Target, a tail fiber assembly protein from Emdodecavirus: MIIYNYHPETKILIGADEADESPLEPGVYLIPAHATTIEPPEPLDGKYIVFLGNEWGYAEVPQTPPAPPVYVPPLPGEVTSVSARQFKLQLYYTGILEIVNGWAQTQPVPVQLAYEYSSTFVKNDPMMRQGFTDLGFTEEQMDDFFNAAALL

Starting binder, a 94-residue minibinder: SRRERQERAQRRFERRYRQARRAAIRRLLRAYQAGLISEEEFYRLLQEVLDFPGFYEYKLYYIYNYYDEEEFDRFLRYLYEQIVEYAIRLLRRV

The binder's first two helices meet an acidic stretch of the target (Asp17, Asp20, Glu25) and nonpolar residues nearby (Pro23, Leu24, Leu30, Pro32). Its third and fourth helices reach the target's Pro8, Ile14 and a proline-rich segment around Pro73. All structures and effects on binding are a model's estimates, not measurements. Each trial edits the reference, the best binder so far.

Trial 1 puts methionine in place of Tyr43, tyrosine in place of Leu46 and glutamate in place of Asp51. Predicted binding is greatly reduced. No reliable pose emerges. Methionine cannot reproduce Tyr43's hydrogen bonds to target Ser22 and Glu25, and a larger ring may crowd target Leu30.

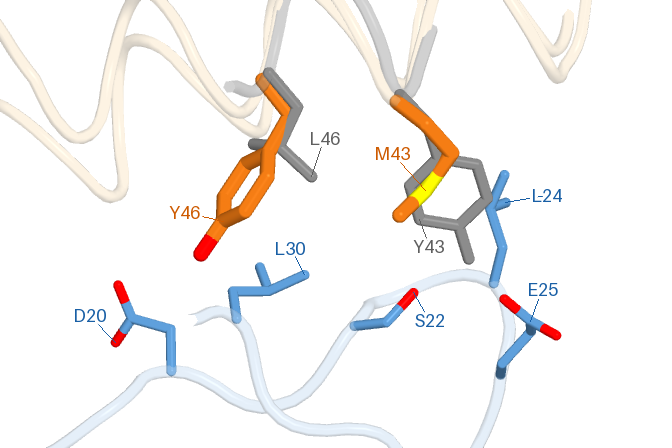
Met43 and Tyr46 on the earlier pose near target Ser22, Glu25 and Leu30, with old side chains gray, new ones orange and target residues blue. Here and below, any dashes link polar atoms that lie close in one sampled model; the discussion ignores those that don't recur across predictions.

Trial 2, with tyrosine in place of Phe55 and aspartate in place of Phe75, scores below the reference. Both rings at 55 only graze the target, and position 75 makes no lasting contact. The pose shifts, but the contacts offer no clear cause.

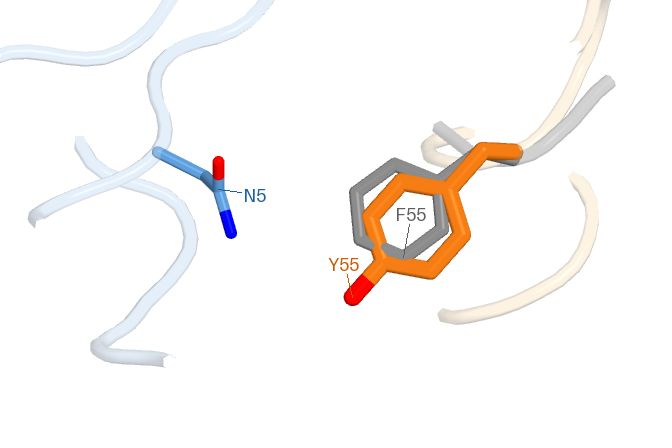
Tyrosine in place of Phe55, beside target Asn5.

Trial 3 has glycine in place of Phe55, arginine in place of Leu60 and leucine in place of Glu71. The modelled interaction gets much weaker. The original residues hardly reach the target and the new pose is uncertain, leaving the loss unexplained.

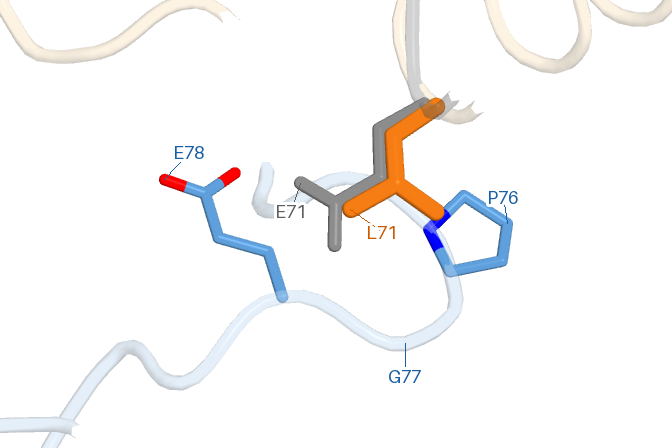
Leucine in place of Glu71 on the earlier pose, near target Pro76 and Glu78.

Trial 4 places methionine in place of Arg22, lysine in place of Leu29 and isoleucine in place of Tyr32. It scores far below the reference. No dependable pose is found, perhaps because the edits remove a salt bridge to target Asp20 and put a charge against nonpolar target Pro23.

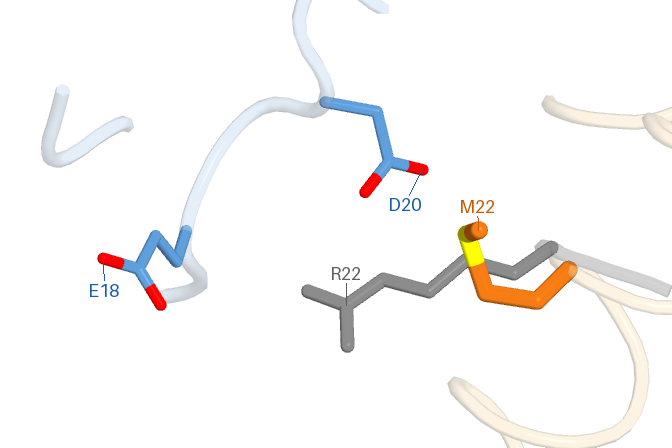
Methionine in place of Arg22 on the earlier pose, near target Glu18 and Asp20.

In trial 5, leucine in place of Tyr17, threonine in place of Arg21 and lysine in place of Ile25 are computed to be highly unfavorable. The pose is unresolved. Short, neutral threonine cannot replace Arg21's salt bridges to target Asp17 and Asp20, and lysine may pack poorly where Ile25 meets target Pro23.

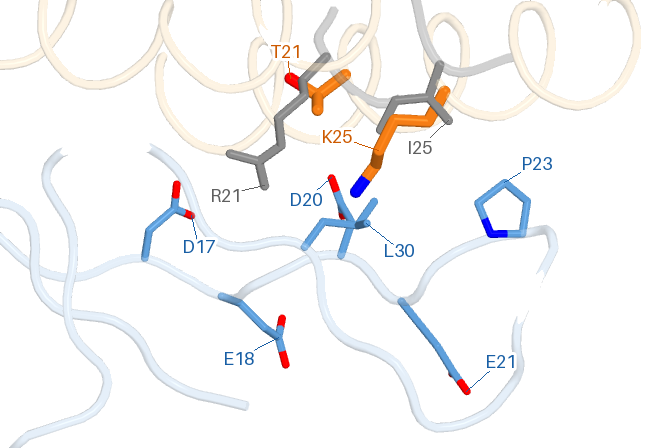
Thr21 and Lys25 on the earlier pose, near target Asp17, Asp20 and Pro23.

Trial 6 combines leucine in place of Phe42, glutamate in place of Tyr56 and leucine in place of Ile83. This is expected to reduce affinity sharply. The model settles on no pose. Phe42 had covered target Pro23 and Leu24, while Tyr56 lay on target Pro8, Ile14 and His34, a largely nonpolar surface that probably suits a carboxylate badly.

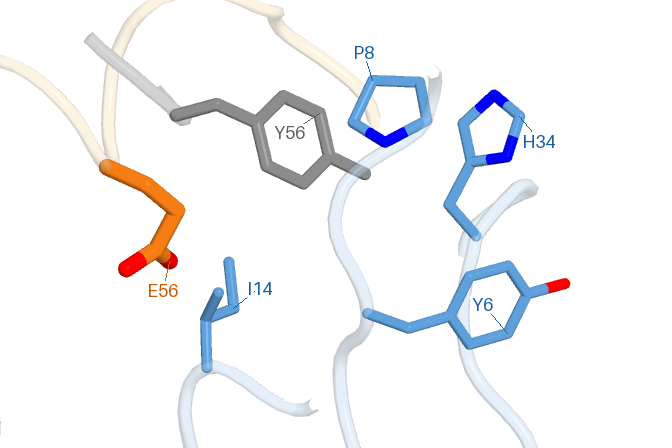
Glutamate in place of Tyr56 on the earlier pose, near target Pro8, Ile14 and His34.

Trial 7, with leucine in place of Glu39, glutamine in place of Glu57 and phenylalanine in place of Tyr58, scores below the reference. Removing the like charge near target Glu25 might have helped, and position 58 keeps a ring that could meet target Pro73. With no trustworthy pose, the cause is unclear.

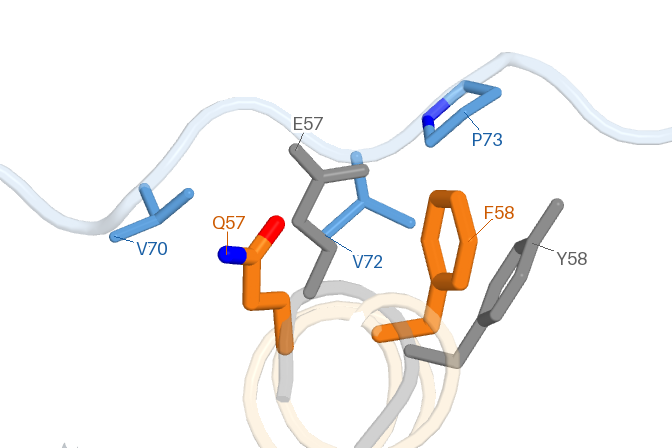
Gln57 and Phe58 on the earlier pose, near target Val70, Val72 and Pro73.

Trial 8 has arginine in place of Tyr43 and valine in place of Leu50. Predicted binding is improved, and this becomes the reference. Arginine still packs against target Leu24 and trades tyrosine's hydrogen bonds for a salt bridge to target Glu25, a plausible gain. Valine keeps target Leu30 but loses Pro32. The shifted pose also eases the like-charge contact of binder Glu39.

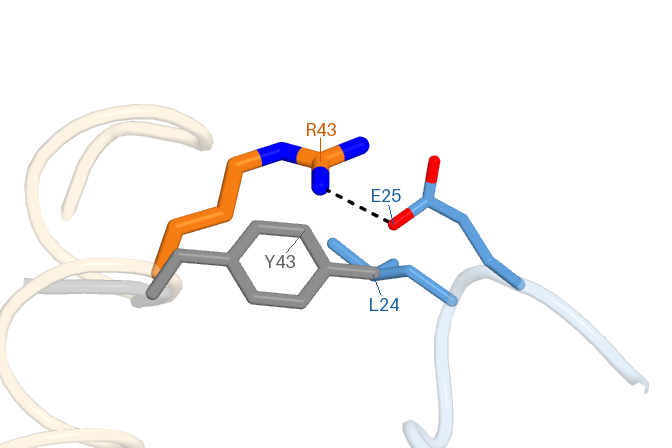
Arginine in place of Tyr43, beside target Leu24 and Glu25.

Trial 9 pairs leucine in place of Phe42 with leucine in place of Asp51. The modelled interaction gets much weaker. No pose is reliable. The edits shrink the side chain covering target Pro23 and Leu24 and remove the aspartate that hydrogen-bonds to the backbone of target Ala33; either could matter.

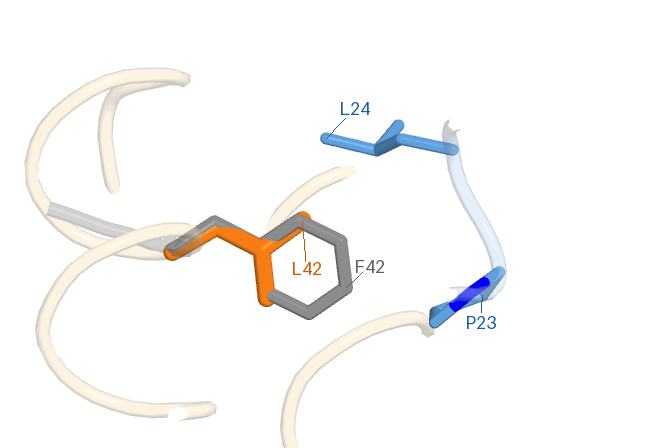
Leucine in place of Phe42 on the earlier pose, near target Pro23 and Leu24.

In trial 10, leucine in place of Val50, tyrosine in place of Phe52 and glutamate in place of Lys59 are computed to be unfavorable. In a different pose, leucine regains target Pro32 and position 52 stays out of contact. Glutamate loses Lys59's hydrogen bond to the backbone of target Ile14, which may outweigh the added packing.

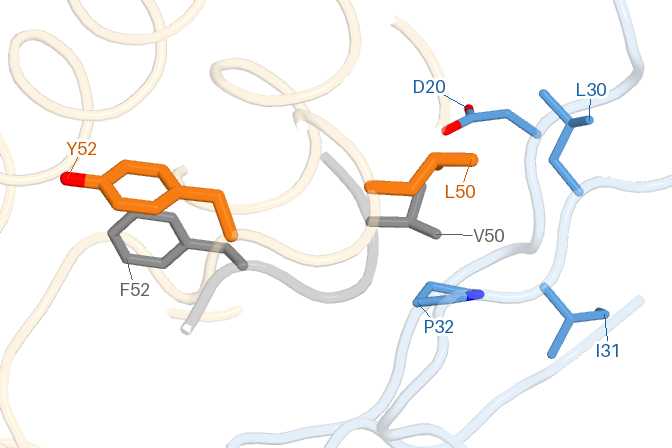
Leu50 and Tyr52, with target Leu30, Ile31 and Pro32.

Trial 11 uses methionine in place of Leu29, isoleucine in place of Leu46 and asparagine in place of Phe75. Predicted binding is reduced. Positions 29 and 46 keep their partners, target Pro23 for both and Leu30 for the latter, but binder Ile25 slips off target Asp20. Altered side-chain shape or disturbed packing within the binder may be responsible.

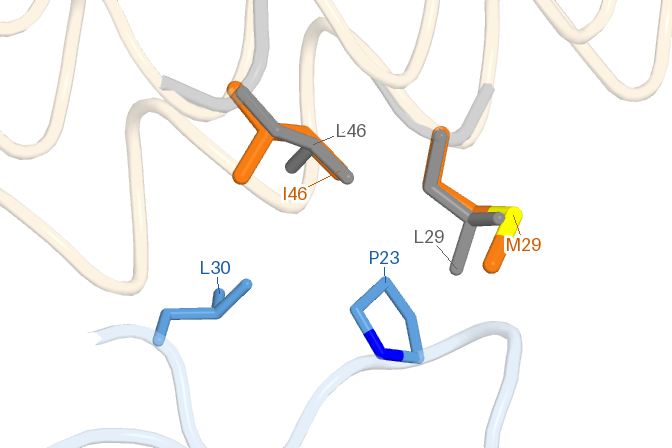
Met29 and Ile46, beside target Pro23 and Leu30.

Trial 12, with leucine in place of Arg18, glutamine in place of Tyr32 and phenylalanine in place of Tyr67, is expected to reduce affinity. Glutamine still meets target Leu24, and position 67 stays out of contact. Leucine gives up the salt bridge to target Asp17 and only brushes that acidic strand, a possible cause.

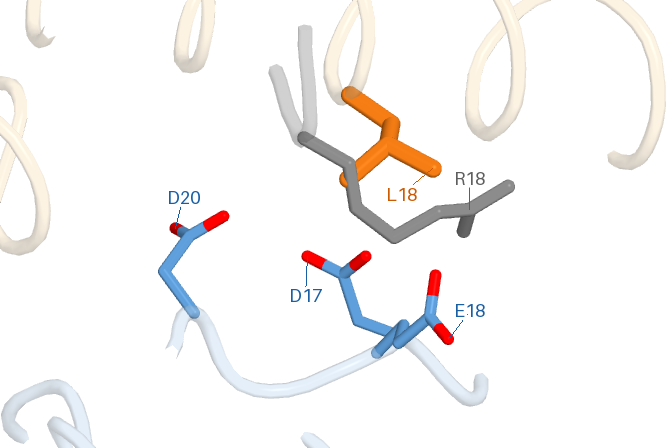
Leucine in place of Arg18, near target Asp17, Glu18 and Asp20.

Trial 13 puts proline in place of Tyr17 and arginine in place of Tyr56. It scores below the reference. In a different pose, arginine hydrogen-bonds to target Asn5 and the backbone of Ala33 and His34, replacing ring packing on His7, Pro8 and Ile14. That may be a poor trade, though proline could also distort the binder's first helix.

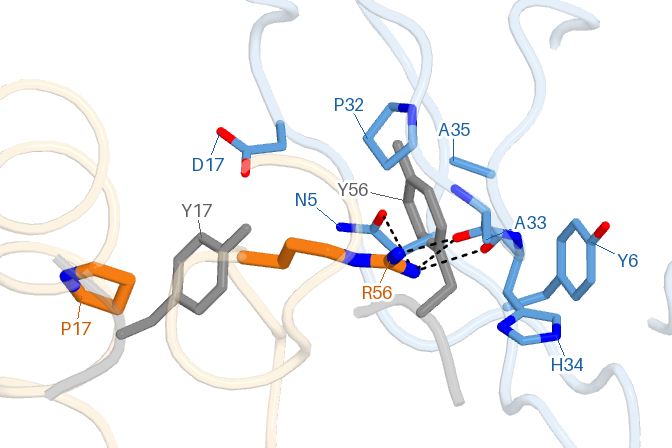
Pro17 and Arg56, with target Asn5, Asp17, Ala33 and His34.

With leucine in place of Phe42 and glutamine in place of Gly54, trial 14 scores above the reference and replaces it. Leucine keeps target Leu24, while binder Ile25 takes over contact with target Pro23. Glutamine makes no lasting contact. Leu42 is evidently tolerated, which points toward the edits at 56 and 51 as the likelier problems in trials 6 and 9.

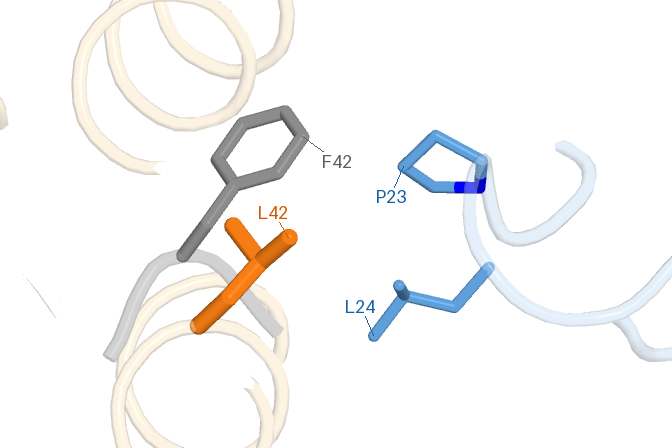
Leucine in place of Phe42, beside target Pro23 and Leu24.

Trial 15 has tyrosine in place of Lys59, leucine in place of Ile63 and glutamate in place of Arg89. The modelled interaction gets stronger, and all three are carried forward. Only position 59 holds the target, keeping its backbone hydrogen bond to Ile14 and adding packing on it. Binder Phe13 and Glu14 also engage target Ile14 through Ala16, perhaps offsetting the loss of binder Arg18's salt bridge.

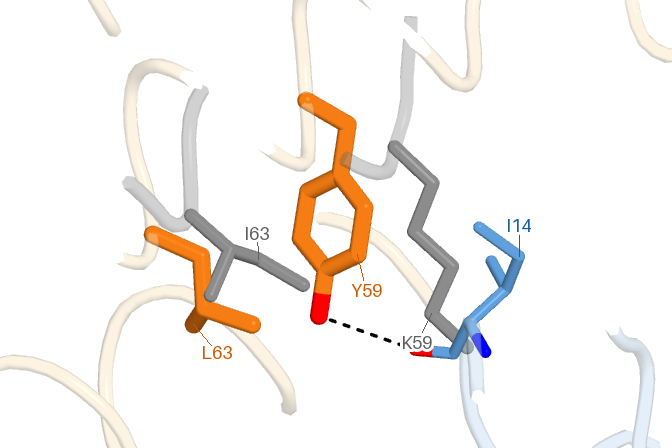
Tyr59 and Leu63, with target Ile14.

In trial 16, aspartate in place of Tyr32, asparagine in place of Glu57 and valine in place of Tyr58 are expected to enhance affinity, giving a new reference. Aspartate leaves target Leu24, and valine keeps target Pro69 and Tyr71 but loses Val72 and a backbone hydrogen bond. New hydrogen bonds, from Asn57 to target His7 and from binder Arg26 to target Ser119, may more than compensate.

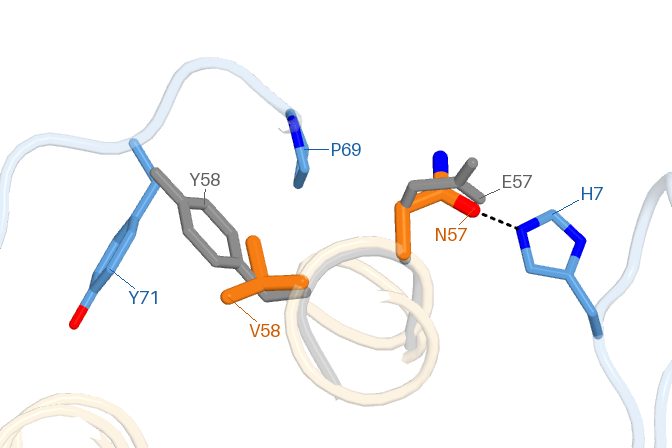
Asn57 and Val58, beside target His7, Pro69 and Tyr71.

Trial 17, with phenylalanine in place of Gln10 and asparagine in place of Ile88, scores far below the reference. The ring packs on target Ile14 and Gly15, possibly displacing binder Phe13 and Glu14, which lose their packing there. Asparagine also drops Ile88's contact with target Asp125.

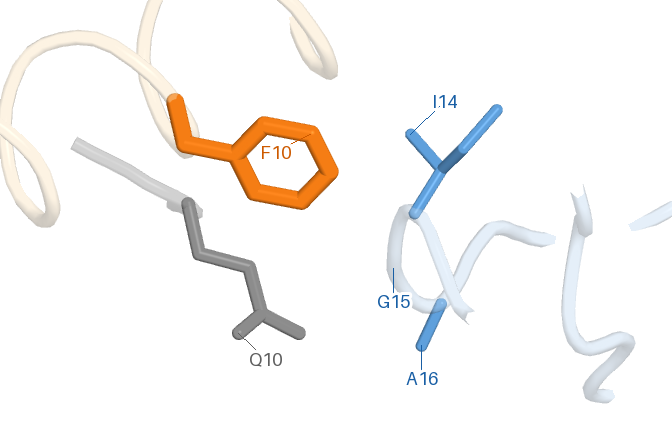
Phenylalanine in place of Gln10, beside target Ile14, Gly15 and Ala16.

Trial 18 puts alanine in place of Ile25 and leucine in place of Phe75. Predicted binding is greatly reduced. Alanine appears too short to reach target Asp20, and binder Phe13 and Glu14 again lose their packing. Position 75 makes no lasting target contact, so any effect there is probably indirect.

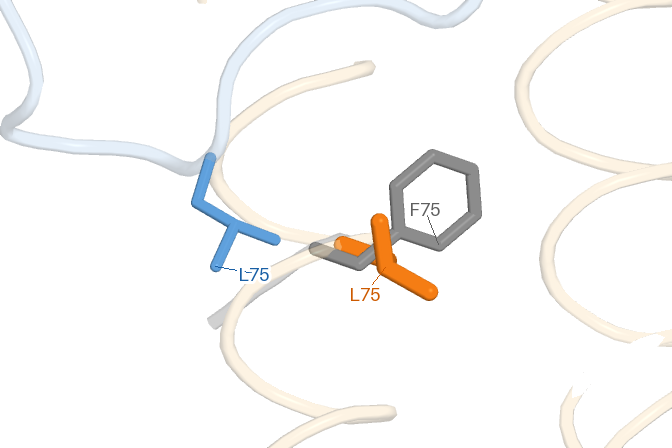
Leucine in place of Phe75, with target Leu75.

The best design is that of trial 16, which also carries the edits of trials 8, 14 and 15. It scores far above the start, with a confidently predicted interface.

Final binder: SRRERQERAQRRFERRYRQARRAAIRRLLRADQAGLISEEELRRLLQEVVDFPQFYNVYLYYLYNYYDEEEFDRFLRYLYEQIVEYAIELLRRV

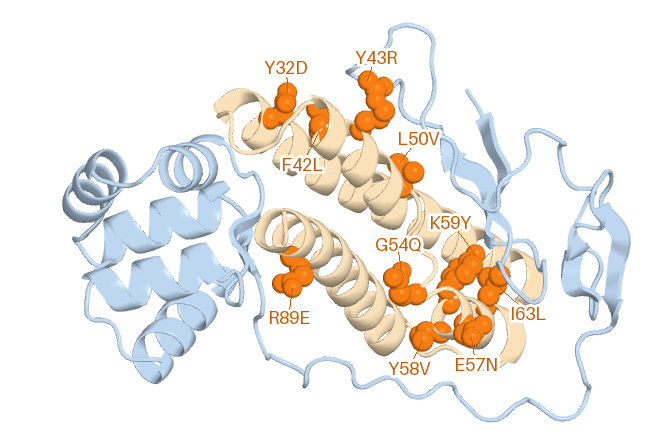
The whole final complex, with the target pale blue, the binder pale orange and side chains that differ from the start as orange spheres.

The predictions favor positive charge facing the target's acidic stretch: binder Arg21 and Arg22 for Asp17, Glu18 and Asp20, and Arg43 for Glu25. They favor aliphatic side chains at binder positions 25, 29, 42, 46 and 50, covering target Asp20, Pro23, Leu24 and Leu30. Target Ile14 is best served by binder Phe13, Tyr56, Tyr59 and Leu60. Binder Asp51 and Asn57 supply hydrogen bonds to target Ala33 and His7, while Val58, Tyr61 and Tyr78 line the proline-rich segment.

The predictions disfavor charge at binder position 56, lysine or alanine at 25, added bulk at 10, and replacing Asp51 or Phe75. Because every trial combines edits, these preferences for individual residues remain inferences.